A binder for the copper amine oxidase-like protein from Paenibacillus faced a mixed surface, where aromatic and aliphatic side chains lay among charged ones on strands and loops. Covering nonpolar groups is generally favorable, but taking water away from a charge is costly unless a partner replaces it.

Target sequence: MKNMILIGYMLGGIIGLTGNISDDSHLTLAATAPSTQEKQIYQLQTVNGISLYDNQSSVIEKKGEPALITEDPYIKGFEIYHYPGMNIIFSDGAVNFVEVLAGVDTFTIDGIPIPATVEAVKEALGEPDYVAEDGIVFQRNEALLKLFIDRDTQNLTSIHYYHISAA

Starting minibinder, 83 residues: PSEEEEKAIKKAKLKMLYYQTEDILVAKMQQELKQAPDGEKRAIRRKYRQLIKEAFEAYKKIMDDAGLDPDDLNLDLSVSLDD

Co-folded model of the target and the binder:
């Protein structure tokens, strides 16, 4: 079943904040004012260093050879690169989603380490943009981060990172 | 794994992927609604209700073709699509 919801990858992500201000003045670095930029730190441009615009070659360049490569036994066309604490699912040679496995202590968003807990993600990203049947969803630009939460235990069971155009 | 365990795993996987698809469509709808004049919002909600219905039927067919009971899939959304 082909779903024509995917309309191509948007390169809509803005390069994250540079850590530096231009020095076209002789202003020293001593008096940086970081507080005005805290609200926009996370743009969901990467999770665990993986961009939603990566392909198999760029993932291997970033992370090395996966521990195992499998074809999804249930969803035809899904290929899975298995890494410690993370799976990367490819469809048609492109990242379909990144899955952060249950039980990891930390993961990174935009290169910044975050504890893998609902509280820590909400602290970093604010209130969810959408409350789903099986979790909560955060959106920045065209990227979605979904925290899967077990309804009975309220435990975080996995984190998925995917593009809004994948549907 | 027993035959029943394999079916349960496959069903859970397909259910997860359907809800992920639904989440994408909801996010797309919300993005369009933010940018739309009030007079266009009803048409946008109708468009996405139809797209979600089509996705639901596609996953239901995948489950039927695999010999799985699709009773666990619900079209009832946590997001209101009325008006």
């Amino acid at each position: 079943m082909k779903n024509m919801i995917l309309i191509g990858y948007m390169l809509g992500g803005i390069i994250g904040l540079t850590g530096n201000i231009s020095d076209d003045s002789h202003l020293t670095l001593a008096a940086t004012a970081p507080s005005t930029q805290e609200k926009q730190i996370y743009q969901l441009q990467t999770v665990n260093g993986i961009s939603l615009y990566d392909n198999q070659s760029s993932v291997i360049e970033k992370k090395g050879e996966p521990a195992l490569i499998t074809e999804d036994p249930y969803i035809k066309g899904f290929e899975i690169y298995h890494y410690p604490g993370m799976n990367i699912i490819f469809s048609d040679g492109a990242v379909n989603f990144v899955e952060v496995l249950a039980g990891v202590d930390t993961f990174t968003i935009d290169g910044i380490p975050i504890p893998a807990t609902v509280e820590a993600v909400k602290e970093a990203l604010g209130e969810p943009d959408y409350v789903a049947e099986d979790g909560i969803v955060f959106q920045r630009n065209e990227a979605l981060l979904k925290l899967f939460i077990d309804r009975d235990t309220q435990n975080l069971t996995s984190i998925h990172y995917y593009h809004i155009s994948a549907a | 794994p027993s035959e029943e365990e394999e079916k349960a795993i496959k069903k859970a996987k397909l259910k997860m992927l359907y809800y992920q698809t639904e989440d994408i469509l909801v996010a797309k709808m919300q993005q369009e609604l933010k940018q739309a004049p009030d007079g266009e919002k009803r048409a946008i909600r109708r468009k996405y209700r139809q797209l979600i219905k089509e996705a639901f039927e596609a996953y239901k067919k995948i489950m039927d073709d695999a010999g799985l009971d699709p009773d666990d899939l619900n079209l009832d959304l946590s997001v209101s699509l009325d008006d």

All structures and outcomes here were computed, so they are plausible predictions that no experiment has checked. Each variant was made from the best design so far, called the reference, and compared with it. Mutations were always in the binder.

The first variant changed Asp23 to Phe, Ile24 to Tyr and Asp76 to Tyr. On the first helix, Asp23 had touched target Tyr130 and Val137, forming a salt bridge with Lys146 near the like-charged Asp134, while Ile24 lay against target Tyr162, Ile164, Ala166 and Ala167. Loop residue Asp76 grazed target Glu133. The modelled interaction became far weaker, with no reliable placement of the binder. The interface may have lacked room for rings.

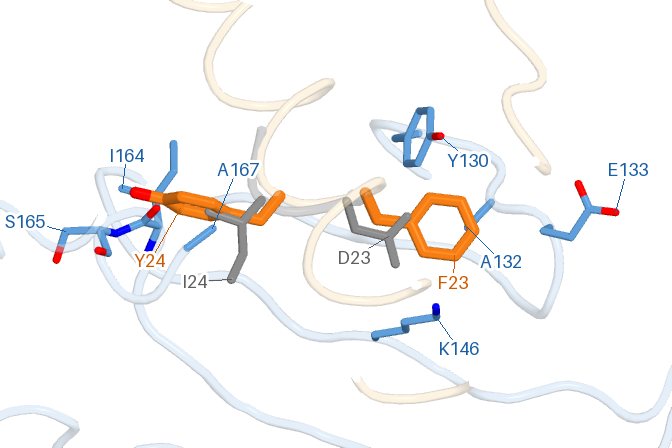
Asp23 to Phe and Ile24 to Tyr overlaid on the reference complex near target Tyr130 and Ile164, with old side chains gray, new ones orange and target residues blue. These views use one predicted model apiece and draw its polar contacts as dashes; the text follows the consensus of the predictions, so the two can differ.

Next came Tyr19 to Ala, Lys28 to Pro and Ala58 to Phe. Tyr19 had brushed target Glu133, Asp134 and Lys146, Lys28 rested on target Ile164, and second-helix Ala58 had no steady partner. Predicted binding weakened sharply, and no dependable complex emerged. Proline, which interrupts helical hydrogen bonding, was one plausible cause.

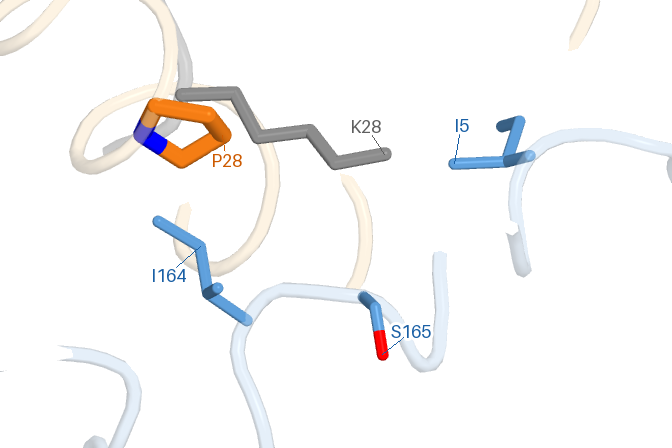
Lys28 to Pro, overlaid beside target Ile164.

Lys13 to Asn was paired with Leu17 to Phe. Lys13 had formed a salt bridge with target Asp72 and leaned on Tyr74, while Leu17 sat among target Ile75, Phe78 and Phe97. The modelled interaction was much weaker and its geometry uncertain. Lost charge pairing or crowding could have been responsible.

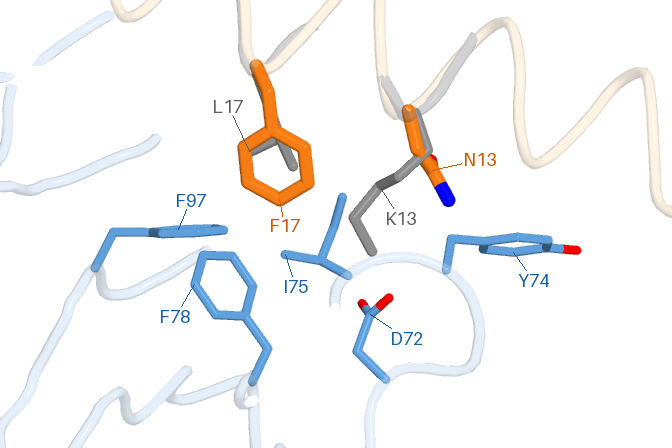
Lys13 to Asn and Leu17 to Phe, overlaid near target Asp72, Ile75 and Phe78.

Another variant combined Gln20 to Trp with Lys28 to Tyr. Gln20 had hydrogen-bonded to target His160 and touched Tyr162; Lys28 met target Ile164. Far weaker predicted binding followed, without a settled arrangement. Tryptophan was perhaps too bulky to preserve the polar contact.

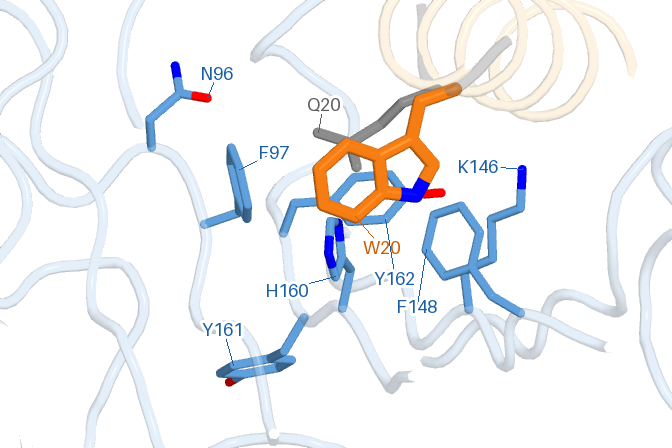
Gln20 to Trp, overlaid among target Phe148, His160 and Tyr162.

Asp23 to Tyr and Lys28 to Ile replaced the partners of target Lys146 and Ile164, respectively. The modelled interaction weakened greatly, leaving no trustworthy contacts. A ring at position 23 was again suspect, although it had not been tested alone.

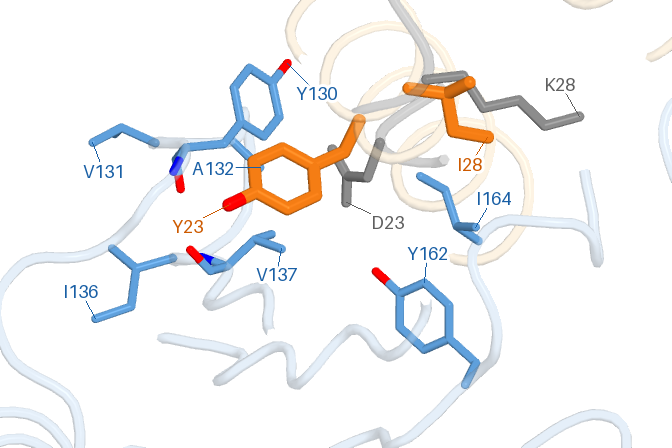
Asp23 to Tyr and Lys28 to Ile, overlaid near target Tyr130, Val137 and Ile164.

Early in the first helix, Glu6 to Lys and Ile9 to Val altered two neighbors of target Tyr74, which Glu6 skimmed and Ile9 pressed against. Predicted binding stayed about the same. The binder shifted and neither new residue kept a steady contact, suggesting that these contacts contributed little.

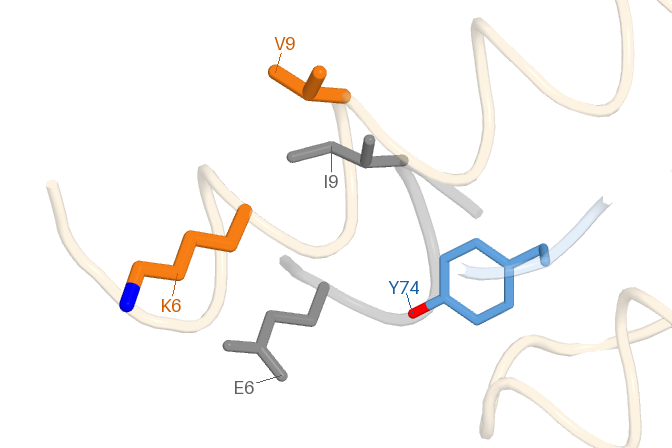
Glu6 to Lys and Ile9 to Val beside target Tyr74.

Met16 to Lys was tried with Ile24 to Trp. Met16 had covered target Phe148 and His160, and Ile24 filled the patch around target Tyr162 and Ile164. The modelled interaction came out far weaker, and the binder could not be placed with confidence. A charge against the target's rings, excess bulk at position 24, or both may have been the cause.

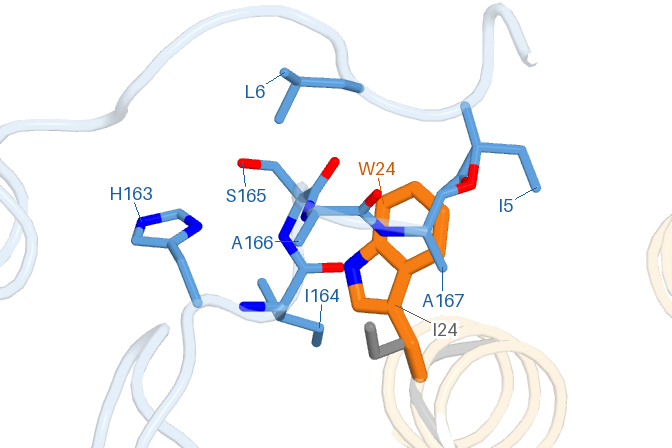
Ile24 to Trp, overlaid near target Ile164, Ala166 and Ala167.

Tyr19 to His came with Val26 to Met. Tyr19 had lightly touched target Glu133, Asp134 and Lys146, and Val26 lay on target Tyr130. The modelled interaction was essentially unchanged, so the starting design remained the reference. His19 still grazed target Asp134 and Lys146, and Met26 still covered target Tyr130, apparently filling similar roles. With a shift, binder Asp23 gained a hydrogen bond to target Tyr162.

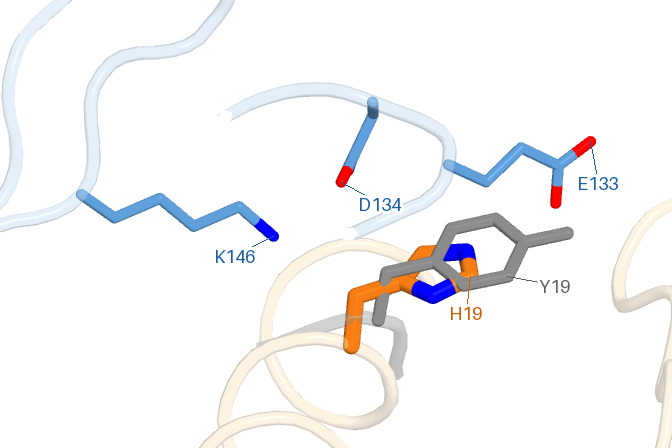
Tyr19 to His near target Glu133, Asp134 and Lys146.

Asp23 to Ala and, in the loop, Val79 to Ala shortened two side chains that had touched target Tyr130. Asp23 had also paired with target Lys146, close to Asp134. The modelled interaction grew stronger, and this variant became the reference. Ala23 stayed on target Tyr130, while Ala79 had no steady partner. As the binder moved, its Glu22 gained a hydrogen bond to target Tyr130 and its Gln31 one to the backbone of target Asn141. Removing an acid from beside another acid may have outweighed the lost salt bridge, although neither mutation was isolated.

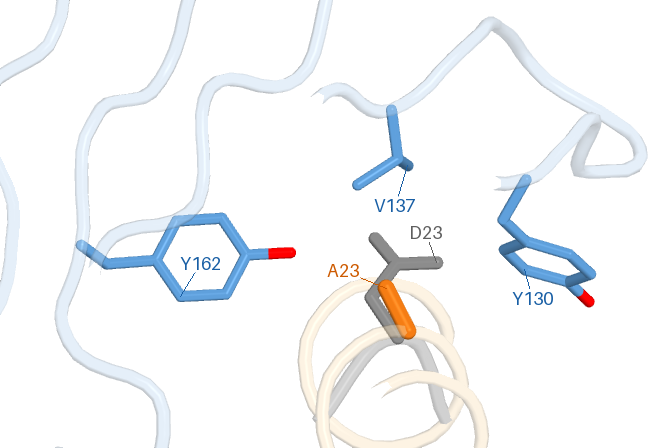
Asp23 to Ala beside target Tyr130, Val137 and Tyr162.

Lys13 to Arg, made alone, kept the positive charge of the residue that had met target Asp72 and Tyr74. Predicted binding weakened. Arg13 paired with target Glu99 instead, and the binder moved, gaining contacts with target Phe97 but losing others, including the hydrogen bond from its Glu22 to target Tyr130. The longer side chain seemed to favor a poorer alignment.

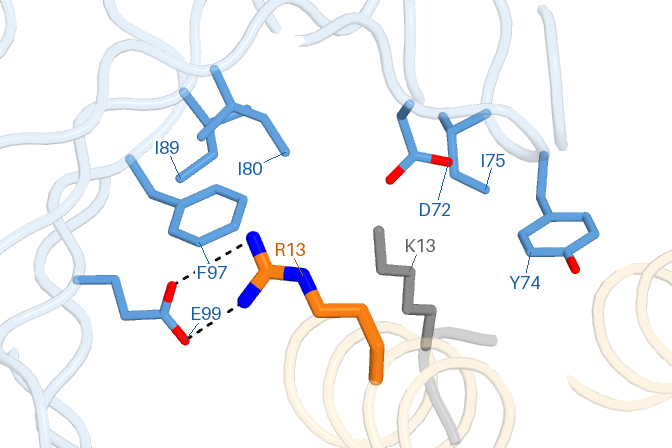
Lys13 to Arg among target Asp72, Tyr74 and Glu99.

Gln20 to Lys changed the residue that had hydrogen-bonded to target His160 and lain against Tyr162. A stronger modelled interaction made this the new reference. Lys20 kept both contacts, reached target Phe148 and added a backbone-mediated hydrogen bond with Tyr162. Its slender, flexible chain probably fitted among the rings while still offering a donor.

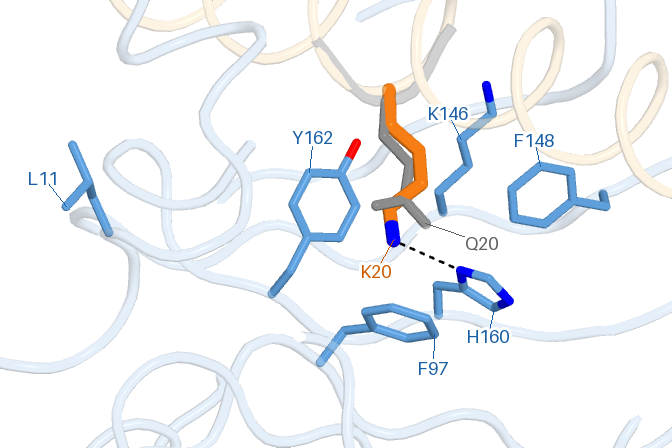
Gln20 to Lys among target Phe148, His160 and Tyr162.

Lys20 to Asn then accompanied Gln31 to Leu. Lys20 had engaged target Phe148, His160 and Tyr162, and Gln31 the backbone of target Asn141. The modelled interaction strengthened again, and both mutations were carried forward. Asn20 left target Phe148 but kept its hydrogen bonds and added one to target Lys146, which a neutral amide can accept and a charged lysine cannot. Leu31 rested on target Asn141 and Glu142, and binder Ala27 settled against target Gln139 and Leu144. Either mutation could have supplied the gain.

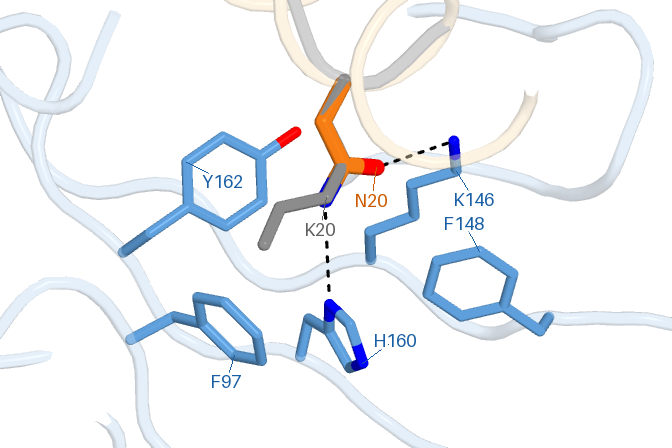
Lys20 to Asn near target Lys146, His160 and Tyr162.

Glu6 to Arg reversed the charge of a residue that only skimmed target Tyr74. There was no appreciable change in predicted binding, and the reference stood. Arg6 lay more fully on the ring, but this peripheral contact apparently mattered little.

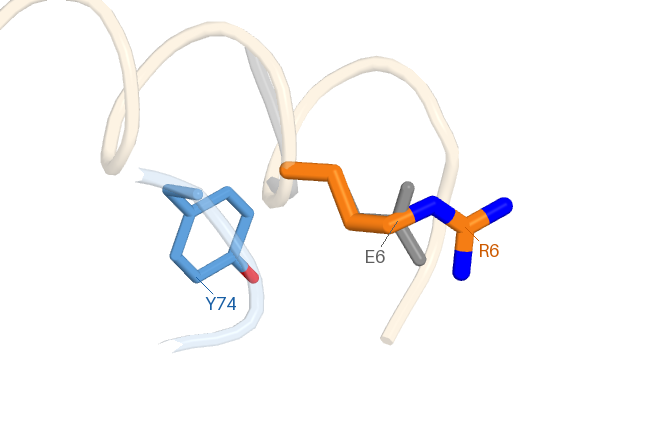
Glu6 to Arg beside target Tyr74.

Ile24 to Val was combined with Asn74 to Phe. Ile24 had touched target Tyr162, Ile164, Ala166 and Ala167, while the binder's loop residue Asn74 hydrogen-bonded to target Glu133. The modelled interaction got weaker. Val24 no longer reached target Ala166, and Phe74 merely grazed target Glu133, so looser packing and the missing hydrogen bond were both plausible causes.

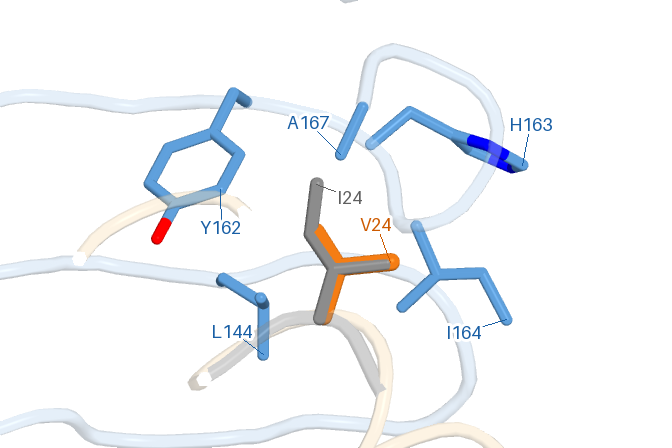
Ile24 to Val near target Tyr162, Ile164 and Ala167.

Leu17 to Met and Ala23 to Lys followed. Leu17 had sat on target Ile75 and Phe78, and Ala23 on target Tyr130 and Val137. Predicted binding was far weaker, with no credible arrangement to inspect. Lysine may have been too large for position 23, like the rings before it, though methionine could also have contributed.

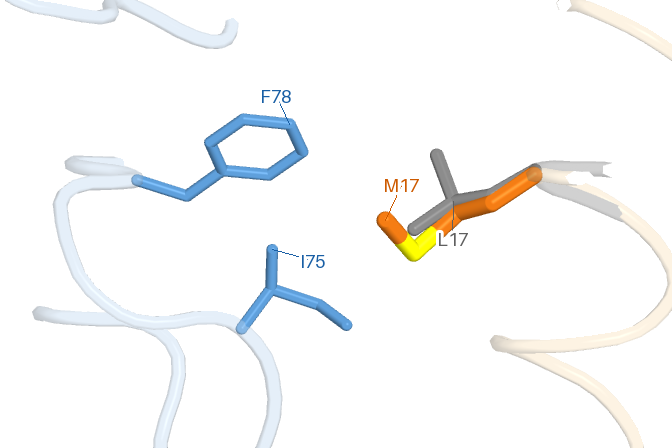
Leu17 to Met, overlaid beside target Ile75 and Phe78.

Lys13 to Glu came with Leu14 to Phe. Lys13 had bridged to target Asp72 and touched Tyr74 and Ile75, while Leu14 just reached target Ile75. The modelled interaction weakened severely. Glu13 now faced the like charge of target Asp72, Phe14 found no steady partner, and binder Ile9, Leu17 and Asn20 each lost a contact. Repulsion probably helped displace the helix.

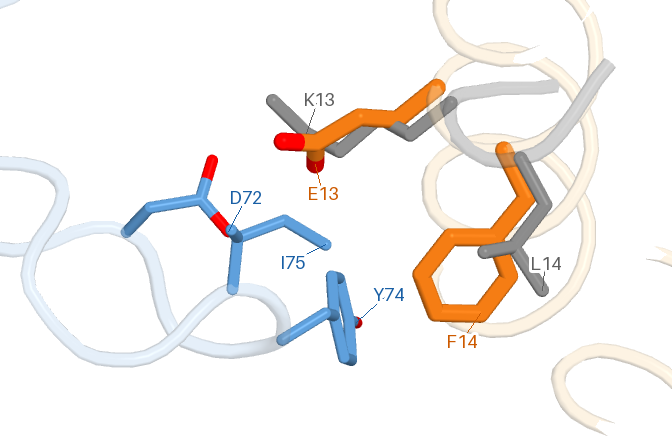
Lys13 to Glu and Leu14 to Phe near target Asp72, Tyr74 and Ile75.

Lys10 to Leu, Phe56 to His and Ser80 to Val were made together. Lys10 had leaned on target Tyr74, second-helix Phe56 had no lasting target contact, and loop residue Ser80 hydrogen-bonded to target Tyr130. The modelled interaction became stronger, and all three were kept. Leu10 touched target Ile5 as well as Tyr74, while His56 and Val80 made no steady contact. Binder Asn74 and Ala79 settled against target Glu133 and Tyr130, respectively. Wider nonpolar coverage by leucine was a reasonable explanation, but it was not tested separately.

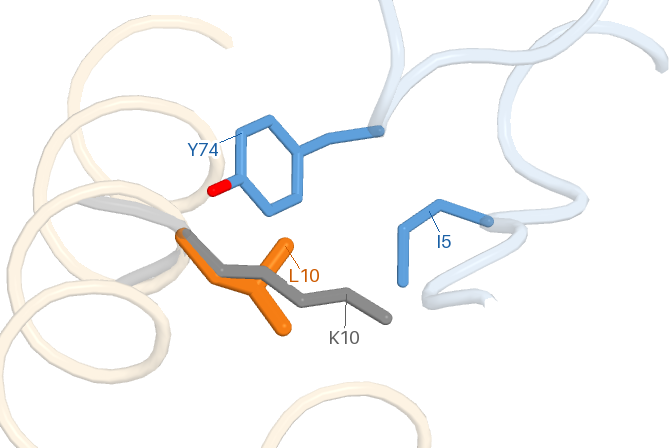
Lys10 to Leu beside target Ile5 and Tyr74.

This variant was the best overall, with a far stronger modelled interaction than the start. It carried Lys10 to Leu, Gln20 to Asn, Asp23 to Ala, Gln31 to Leu, Phe56 to His, Val79 to Ala and Ser80 to Val.

Final sequence: PSEEEEKAILKAKLKMLYYNTEAILVAKMQLELKQAPDGEKRAIRRKYRQLIKEAHEAYKKIMDDAGLDPDDLNLDLSAVLDD

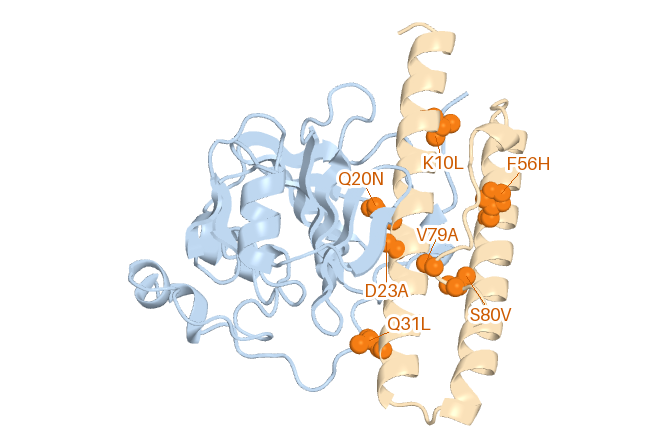
The final complex, with the target pale blue, the binder pale orange and side chains that differ from the start as orange spheres.

The predictions favored an interface carried by the binder's first helix. Its nonpolar side chains were Leu10 on target Ile5 and Tyr74, Met16 on target Phe148, Leu17 on target Ile75 and Phe78, Ile24 on the patch around target Ile164, and Leu31 on target Asn141 and Glu142. Between them, the preferred residues were lysine at 13 to pair with target Asp72, a compact amide at 20 to hydrogen-bond with target Lys146, His160 and Tyr162, and a small, uncharged side chain at 23. Positions 6, 9 and 26 tolerated the changes tried. Though mostly from combined mutations, the predictions argued against rings at 17, 20, 23 and 24, charges at 16 and 23, replacing Lys13, and proline within the helix.